# Nanobody variants against a Bacillaceae LexA DNA-binding domain protein

The target was a LexA repressor DNA-binding domain-containing protein from Bacillaceae.

Target sequence: MFYYEEEHISRADRMKKQEEEIYTIIKDFIMKNKYSPSILEITKKSSVASKSTVFAYMHRLKNKGLIDWKPGTPRSISLTTLTEKAQ

Starting nanobody, numbered sequentially along the chain: QVQLQESGGGLVQAGGSLRLSCAASGSVTRDMVFDWDRQAPGKQRELVATIAYDGLAFYADSVKGRFTISRDNAKNTVYLQMNSLKPEDTAVYYCNASEVDDDDSIISYWGQGTQVTVSS

Backbone model:
């Protein structure tokens, strides 16, 4: 059974804004500190309510080729385009 | 420790529908994010859809508007409803569960895959 809140233009806009927010938090953290934020640190800086939701946005960013991470390794988020430029 | 069992794959004519299921067992948590991925012969694995515990869902552009991911948290089961199927949707479909471990590492669990074949 499909149970969704009704899709609305403002919902789609909110999701796009939150995705961009998560990416910006990650990018700014890495550029400033030269290492990956933890997922908890991303969550605390964001308007998103939970780690699970942040993590879901991270999956979308990875699918778009904007970030990556190493499974099983903490603090392993990298910026795909920035990493390529730095080389 | 999580085990995933996919089902619902098969052969369908173009324009048809299929519903895939991924039953999760073991230590399933509220932090888990579930994905459906697919891989066609000779192609790279592609993320199809993602769902968080609260039902937040994302889709690849190639399936948006045709596929719907959902979850039944009481049954620990994730579904992929595939409508308006095209021959290019032909692939092995994989269920994946990911969680953030206590040390902030990301741990993933994979199913064995289920074949979807869409005939023209």
């Amino acid at each position: 059974m499909f149970y969704y809140e009704e899709e609305h233009i403002s919902r789609a806009d909110r999701m796009k804004k939150q995705e961009e927010e998560i990416y910006t938090i990650i990018k700014d953290f890495i550029m400033k500190n030269k290492y990956s934020p933890s997922i908890l640190e991303i969550t605390k800086k964001s308007s998103v309510a939970s780690k699970s939701t942040v993590f879901a946005y991270m999956h979308r960013l990875k699918n778009k080729g904007l970030i990556d991470w190493k499974p099983g390794t903490p603090r392993s988020i990298s910026l795909t385009t920035l990493t390529e430029k730095a080389q | 420790q999580v085990q995933l069992q996919e089902s619902g794959g098969g052969l369908v004519q173009a324009g048809g529908s299929l519903r895939l299921s991924c039953a999760a067992s073991g230590s399933v948590t509220r932090d888990m994010v579930f994905d459906w991925d697919r891989q066609a012969p000779g192609k790279q694995r592609e993320l199809v859809a993602t769902i968080a515990y609260d039902g937040l869902a994302f889709y690849a552009d190639s399936v948006k508007g045709r596929f719907t991911i959902s979850r039944d948290n009481a049954k620990n089961t994730v579904y992929l409803q595939m409508n308006s199927l095209k021959p290019e949707d032909t692939a092995v479909y994989y269920c994946n569960a990911s969680e953030v471990d206590d040390d902030d590492s990301i741990i993933s669990y994979w199913g064995q895959g289920t074949q979807v074949t869409v005939s023209s």

All structures and changes in binding described here were computed predictions, and none was checked by experiment.

## 1. V33H and I107N

The pair V33H and I107N ranked lower than the starting design, which remained the incumbent. Binder Val33, in CDR1, had rested against the target's helical residues Phe55, Ala56 and His59, while Ile107 in CDR3 only grazed target Gly72. The variant could not be placed reliably. A larger, polar histidine may have fitted the helix poorly, but neither mutation was tested alone.

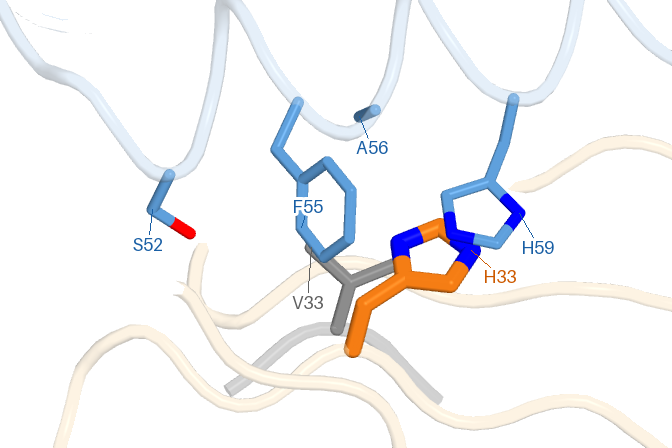
V33H near target Ser52, Phe55, Ala56 and His59, with the old side chain gray, the new one orange and target residues blue. Dashes in these pictures mark polar contacts in a single prediction; the text follows the consensus of the predictions, so the two can differ.

## 2. S105R

S105R was predicted to be helpful and became the incumbent. The CDR3 serine had lain along the target loop at Gly72, Thr73 and Pro74. Arginine gave up Thr73 but added a hydrogen bond to the Gly72 backbone. Neighboring binder Asp104 also gained contact with target Pro74 and a hydrogen bond to the Arg75 backbone, suggesting that CDR3 was better seated.

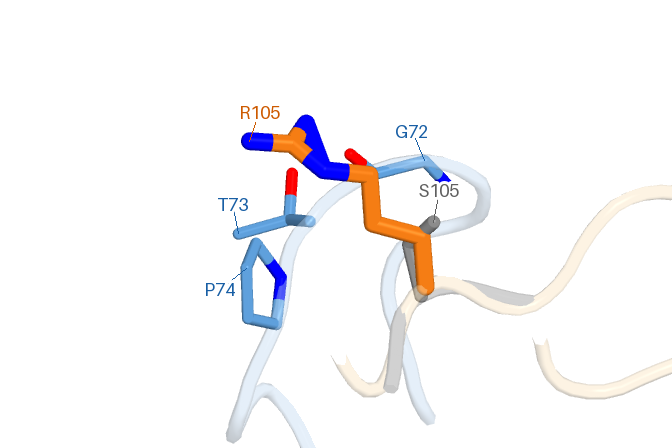
S105R beside target Gly72, Thr73 and Pro74.

## 3. R105A

The predicted effect of R105A was negative, so arginine stayed. Alanine touched target Gly72, Thr73 and Pro74, as serine had, but lacked the hydrogen bond to Gly72. An added contact between binder Thr50 and target Ala56 did not compensate. This loop appeared to favor a long polar side chain over a small one.

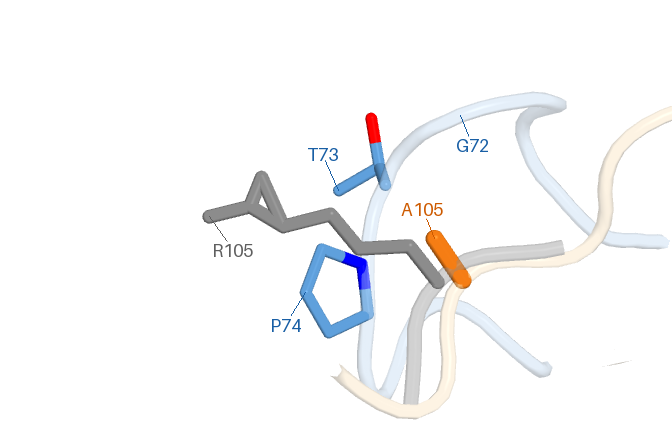
R105A beside target Gly72, Thr73 and Pro74.

## 4. D103W and I106T

Together, D103W and I106T ranked higher, and both were carried forward. At CDR3 position 103, tryptophan only brushed target Pro74, like the aspartate before it. Thr106 kept isoleucine's contacts with target Phe55 and Trp69 and its main-chain hydrogen bond with Gly72, but no longer reached Ile39. The backbone of binder Tyr59 gained a hydrogen bond to target Arg60, while Arg105 lost its bond to Gly72. These exchanges did not clearly explain the gain, and neither mutation could be credited separately.

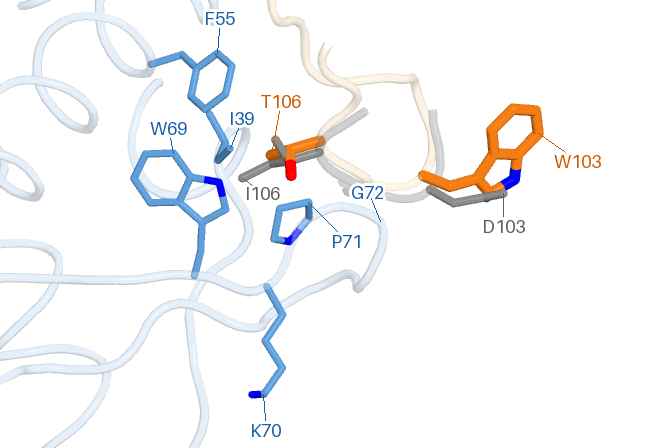
I106T and D103W, with target Ile39, Phe55, Trp69 and Gly72.

## 5. L56F and R105N

Combining L56F with R105N was far inferior by the score and was not retained. Binder Leu56, in CDR2, had sat against target Met15 and Tyr57, and Arg105 against Gly72 and Pro74. No dependable binding arrangement emerged. The bulkier ring, the shorter side chain at 105, or both could have been responsible.

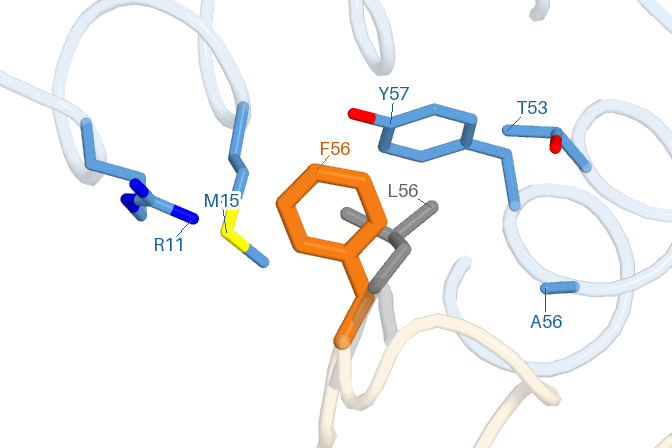
L56F near target Met15, Thr53, Ala56 and Tyr57.

## 6. G55Y and R105H

The variant carrying G55Y and R105H ranked lower, leaving the incumbent unchanged. Binder position 55, in CDR2, had no consistent target contact as either glycine or tyrosine. His105 still touched target Pro74 but lost Gly72. That loss fitted a preference for arginine, although replacing a flexible glycine may also have strained CDR2.

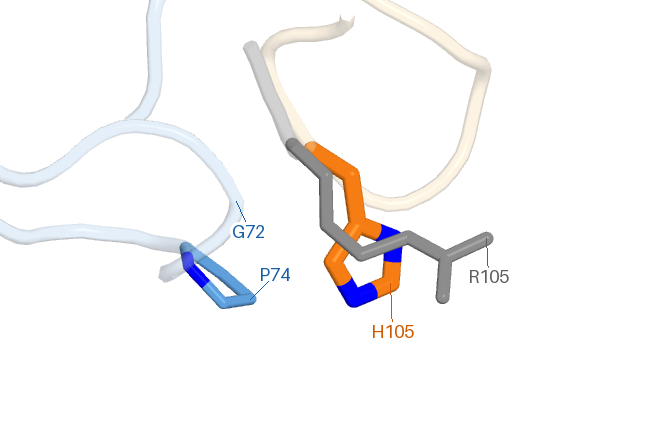
R105H beside target Gly72 and Pro74.

## 7. D104M

D104M was predicted to be harmful and was dropped. Binder Asp104 had touched target Ser38 and Pro74 and hydrogen-bonded to the backbones of Ile39 and Arg75. Methionine lost those bonds and Pro74, kept Ser38, and reached the hydrophobic target residues Ile39, Phe55, Met58, Trp69 and Ile77. Binder Asp31 also gained a salt bridge with target Lys51, and Asp102 formed main-chain hydrogen bonds with Ile39 and Leu40. Since the variant still fell behind, the aspartate's polar anchoring was probably worth more than the broader hydrophobic contact.

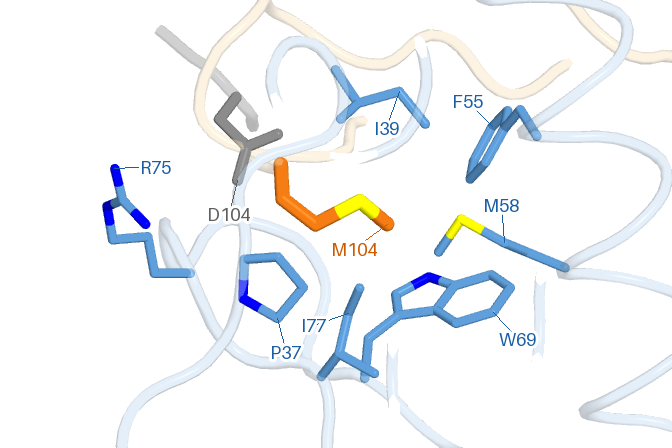
D104M among target Ile39, Phe55, Met58, Trp69, Arg75 and Ile77.

## 8. S98T

S98T ranked far lower than the incumbent, and serine was kept. This CDR3 residue had lain against target Phe55, and with threonine the complex could not be modelled with confidence. Threonine adds only a methyl group, so the result suggested very little spare room beside the aromatic ring.

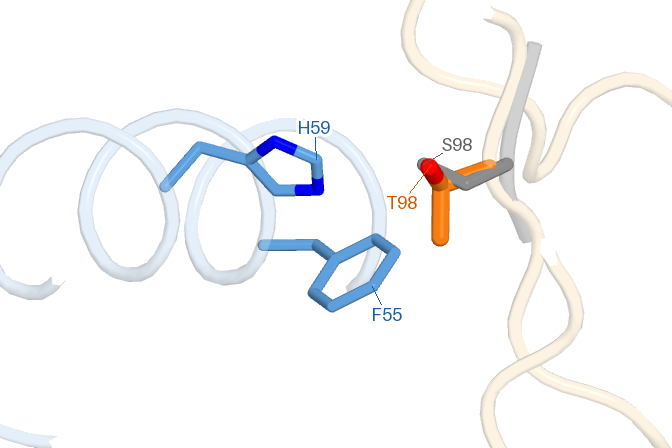
S98T near target Phe55 and His59.

## 9. V100M and D104F

V100M with D104F had a strongly negative predicted effect, and neither was adopted. In CDR3, Met100 kept valine's contacts with target Ile39 and Phe55 and added Met58 and Trp69. Phe104 lay against target Trp69, Arg75, Ser76 and Ile77, without the aspartate's hydrogen bonds. The nanobody shifted: its Asp31 formed a salt bridge with target Lys51, Val33 moved from Ala56 and His59 toward Ser52, and Asp35 lost its hydrogen bond to His59. The added bulk may have levered CDR1 out of position.

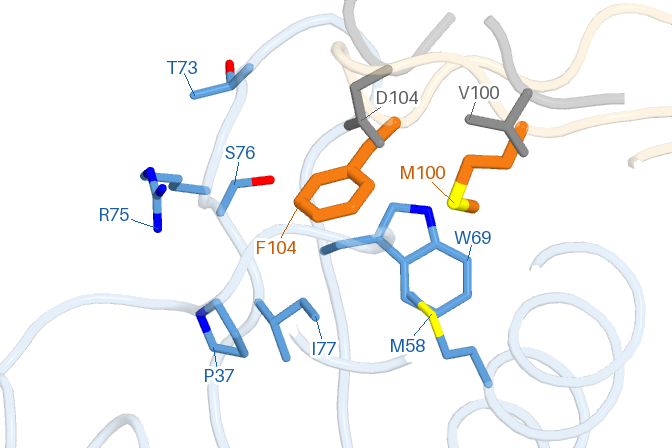
D104F and V100M near target Met58, Trp69, Arg75 and Ile77, with the old binder laid onto the new pose.

## 10. G55V and A57P

The CDR2 pair G55V and A57P was predicted to be very harmful and was discarded. Unlike glycine, binder Val55 reached target Met15, Ala56 and Tyr57. Pro57 skimmed target Arg60, where alanine had skimmed Met15. Binder Asp31, Thr50 and Leu56 gained contacts with target Ser52, Asn63 and Ala12, respectively. However, Leu56 lost Tyr57, Phe58 lost Met15, and Asp35 lost its bond to His59. Both mutations restrict the backbone and may have distorted the loop.

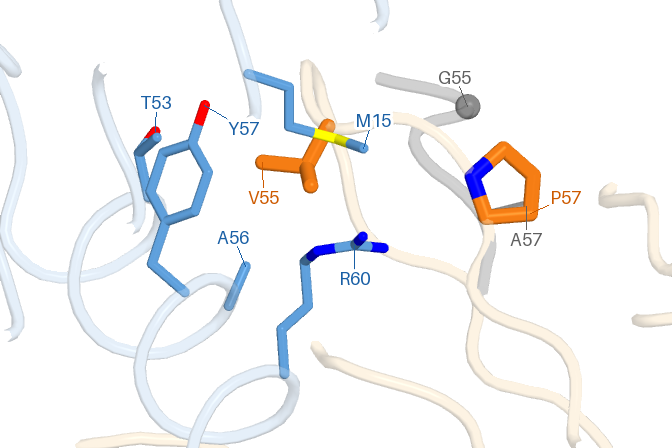
G55V and A57P near target Met15, Ala56, Tyr57 and Arg60, with the old binder laid onto the new pose.

## 11. D54E and F58H

With D54E and F58H, the design ranked much lower, and the incumbent stood. In CDR2, Asp54 had made only marginal contact with target Thr53, whereas Phe58 had covered Met15, Ala56, Tyr57 and Arg60. The variant's placement was uncertain. Putting a more polar ring on that largely hydrophobic patch was the likelier cause, though it was not isolated.

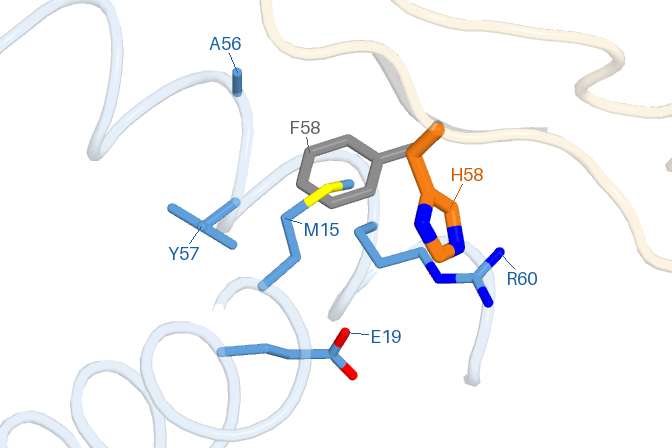
F58H near target Met15, Ala56, Tyr57 and Arg60, with the variant laid onto the earlier design's pose.

## 12. L56N

L56N was markedly inferior by the score, so leucine remained. Asparagine lost the contacts with target Met15 and Tyr57 and scarcely reached Thr53. Binder Val33 also exchanged target His59 for Ser52. Because asparagine is close to leucine in size, the site probably needed a nonpolar side chain.

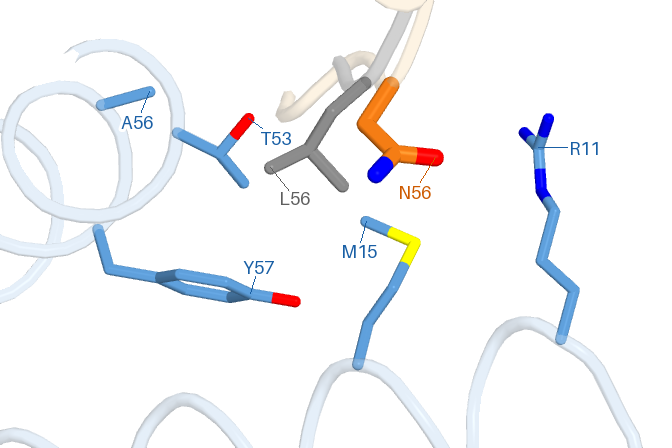
L56N near target Met15, Thr53 and Tyr57.

## 13. E99A and D104S

The predicted effect of E99A with D104S was severely negative, and both were set aside. Binder Glu99, in CDR3, had only lightly touched target Phe55, while Asp104 had bonded to the Ile39 and Arg75 backbones. No trustworthy complex was obtained. Serine, shorter and uncharged, may have failed to bridge those residues, although a contribution from E99A could not be excluded.

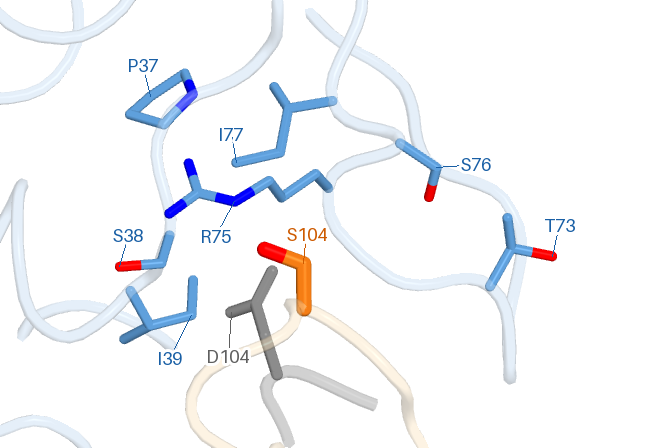
D104S near target Ser38, Ile39 and Arg75.

## 14. L56I

L56I was predicted to be harmless but ranked about level with the incumbent, which was kept. Isoleucine maintained contact with target Met15 and traded Tyr57 for Thr53. Set against the asparagine result, this suggested that aliphatic character mattered more here than exact branching.

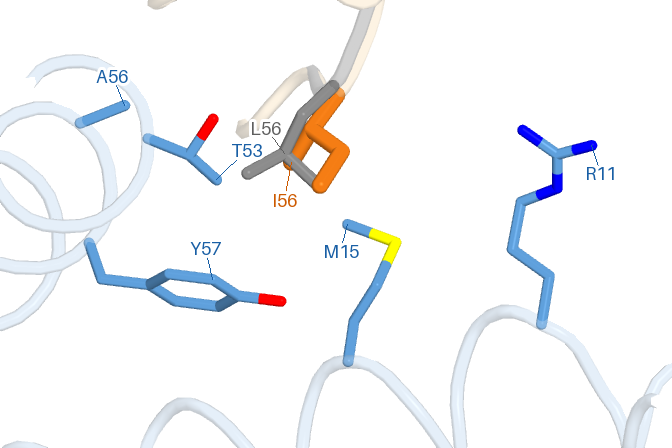
L56I near target Met15, Thr53 and Tyr57.

## 15. S98E and R105G

S98E combined with R105G ranked far lower and was not carried forward. Binder Ser98 had adjoined target Phe55, and Arg105 had adjoined Gly72 and Pro74. The variant had no well-defined position on the target. Either mutation could have contributed: glutamate brought bulk and charge to a site that had not tolerated threonine, and glycine removed the arginine side chain entirely.

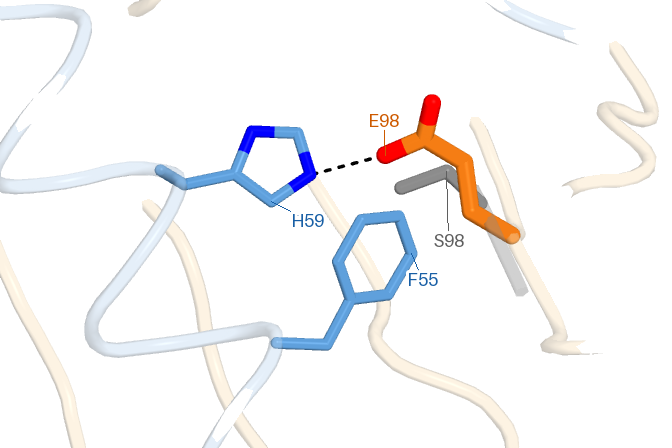
S98E near target Phe55 and His59.

## 16. E99L

E99L was superior by the score and became the incumbent. Like glutamate, leucine made only glancing contact with target Phe55, so the contacts did not account for the improvement. Removing a charge from the acidic CDR3, or changing the loop's preferred shape, were possible explanations.

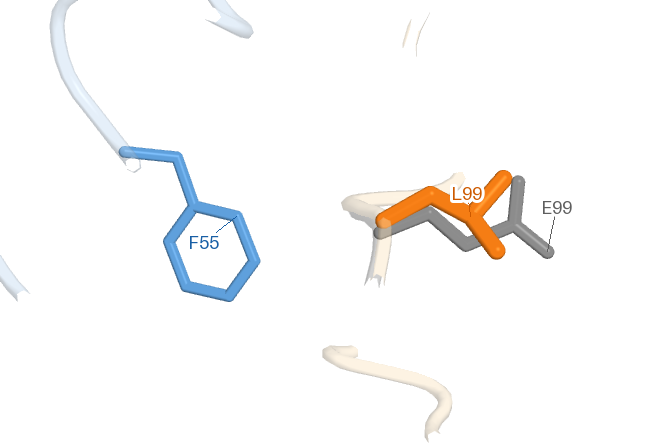
E99L beside target Phe55.

## 17. L56F and F58Y

L56F paired with F58Y was predicted to be highly harmful, and the incumbent was retained. Binder Phe56 kept target Met15 but lost Tyr57, while Tyr58 preserved all of phenylalanine's contacts, with Met15, Ala56, Tyr57 and Arg60. Both variants containing L56F fared badly, hinting that the ring fitted poorly, but a penalty from the tyrosine hydroxyl remained possible.

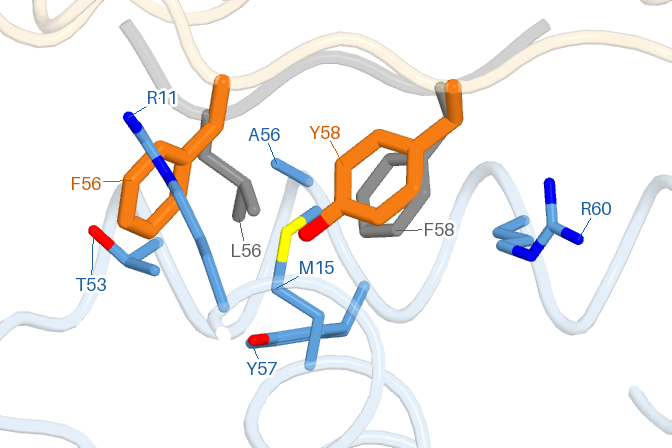
F58Y and L56F near target Met15, Ala56, Tyr57 and Arg60.

## Final design and target preferences

The best design carried E99L, D103W, S105R and I106T, all in CDR3. It ranked far higher than the start, and its interface was predicted with confidence.

Final sequence: QVQLQESGGGLVQAGGSLRLSCAASGSVTRDMVFDWDRQAPGKQRELVATIAYDGLAFYADSVKGRFTISRDNAKNTVYLQMNSLKPEDTAVYYCNASLVDDWDRTISYWGQGTQVTVSS

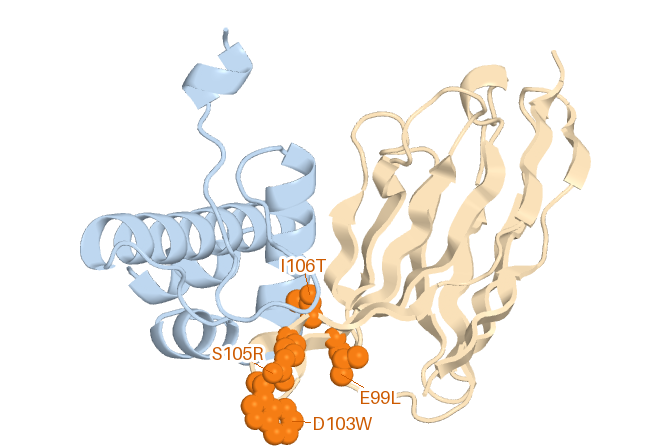
The final complex, with the target pale blue, the binder pale orange and side chains that differ from the start as orange spheres.

On the target's helices, the predictions favored a close, largely nonpolar fit. Binder Phe58 and an aliphatic residue at 56, leucine or isoleucine, covered the patch around target Met15 and Tyr57. Binder Val33, Val100 and a small Ser98 surrounded target Phe55, while Asp35 hydrogen-bonded to His59.

Along the target's loops, the predictions favored polar residues and backbone hydrogen bonds. Binder Asp104 bridged target Ile39 and Arg75, Thr106 bonded to Gly72, and arginine was the preferred residue at 105, against Gly72 and Pro74. At the margin, leucine was favored over glutamate at 99, whereas Trp103 and Thr106 were supported only as a pair.

The predictions argued against enlarging binder Ser98, making position 56 polar, or replacing Asp104 for the sake of more hydrophobic contact. Less directly, they also disfavored an aromatic ring at 56 and substitutions at Gly55 or Phe58, all tested only alongside other mutations.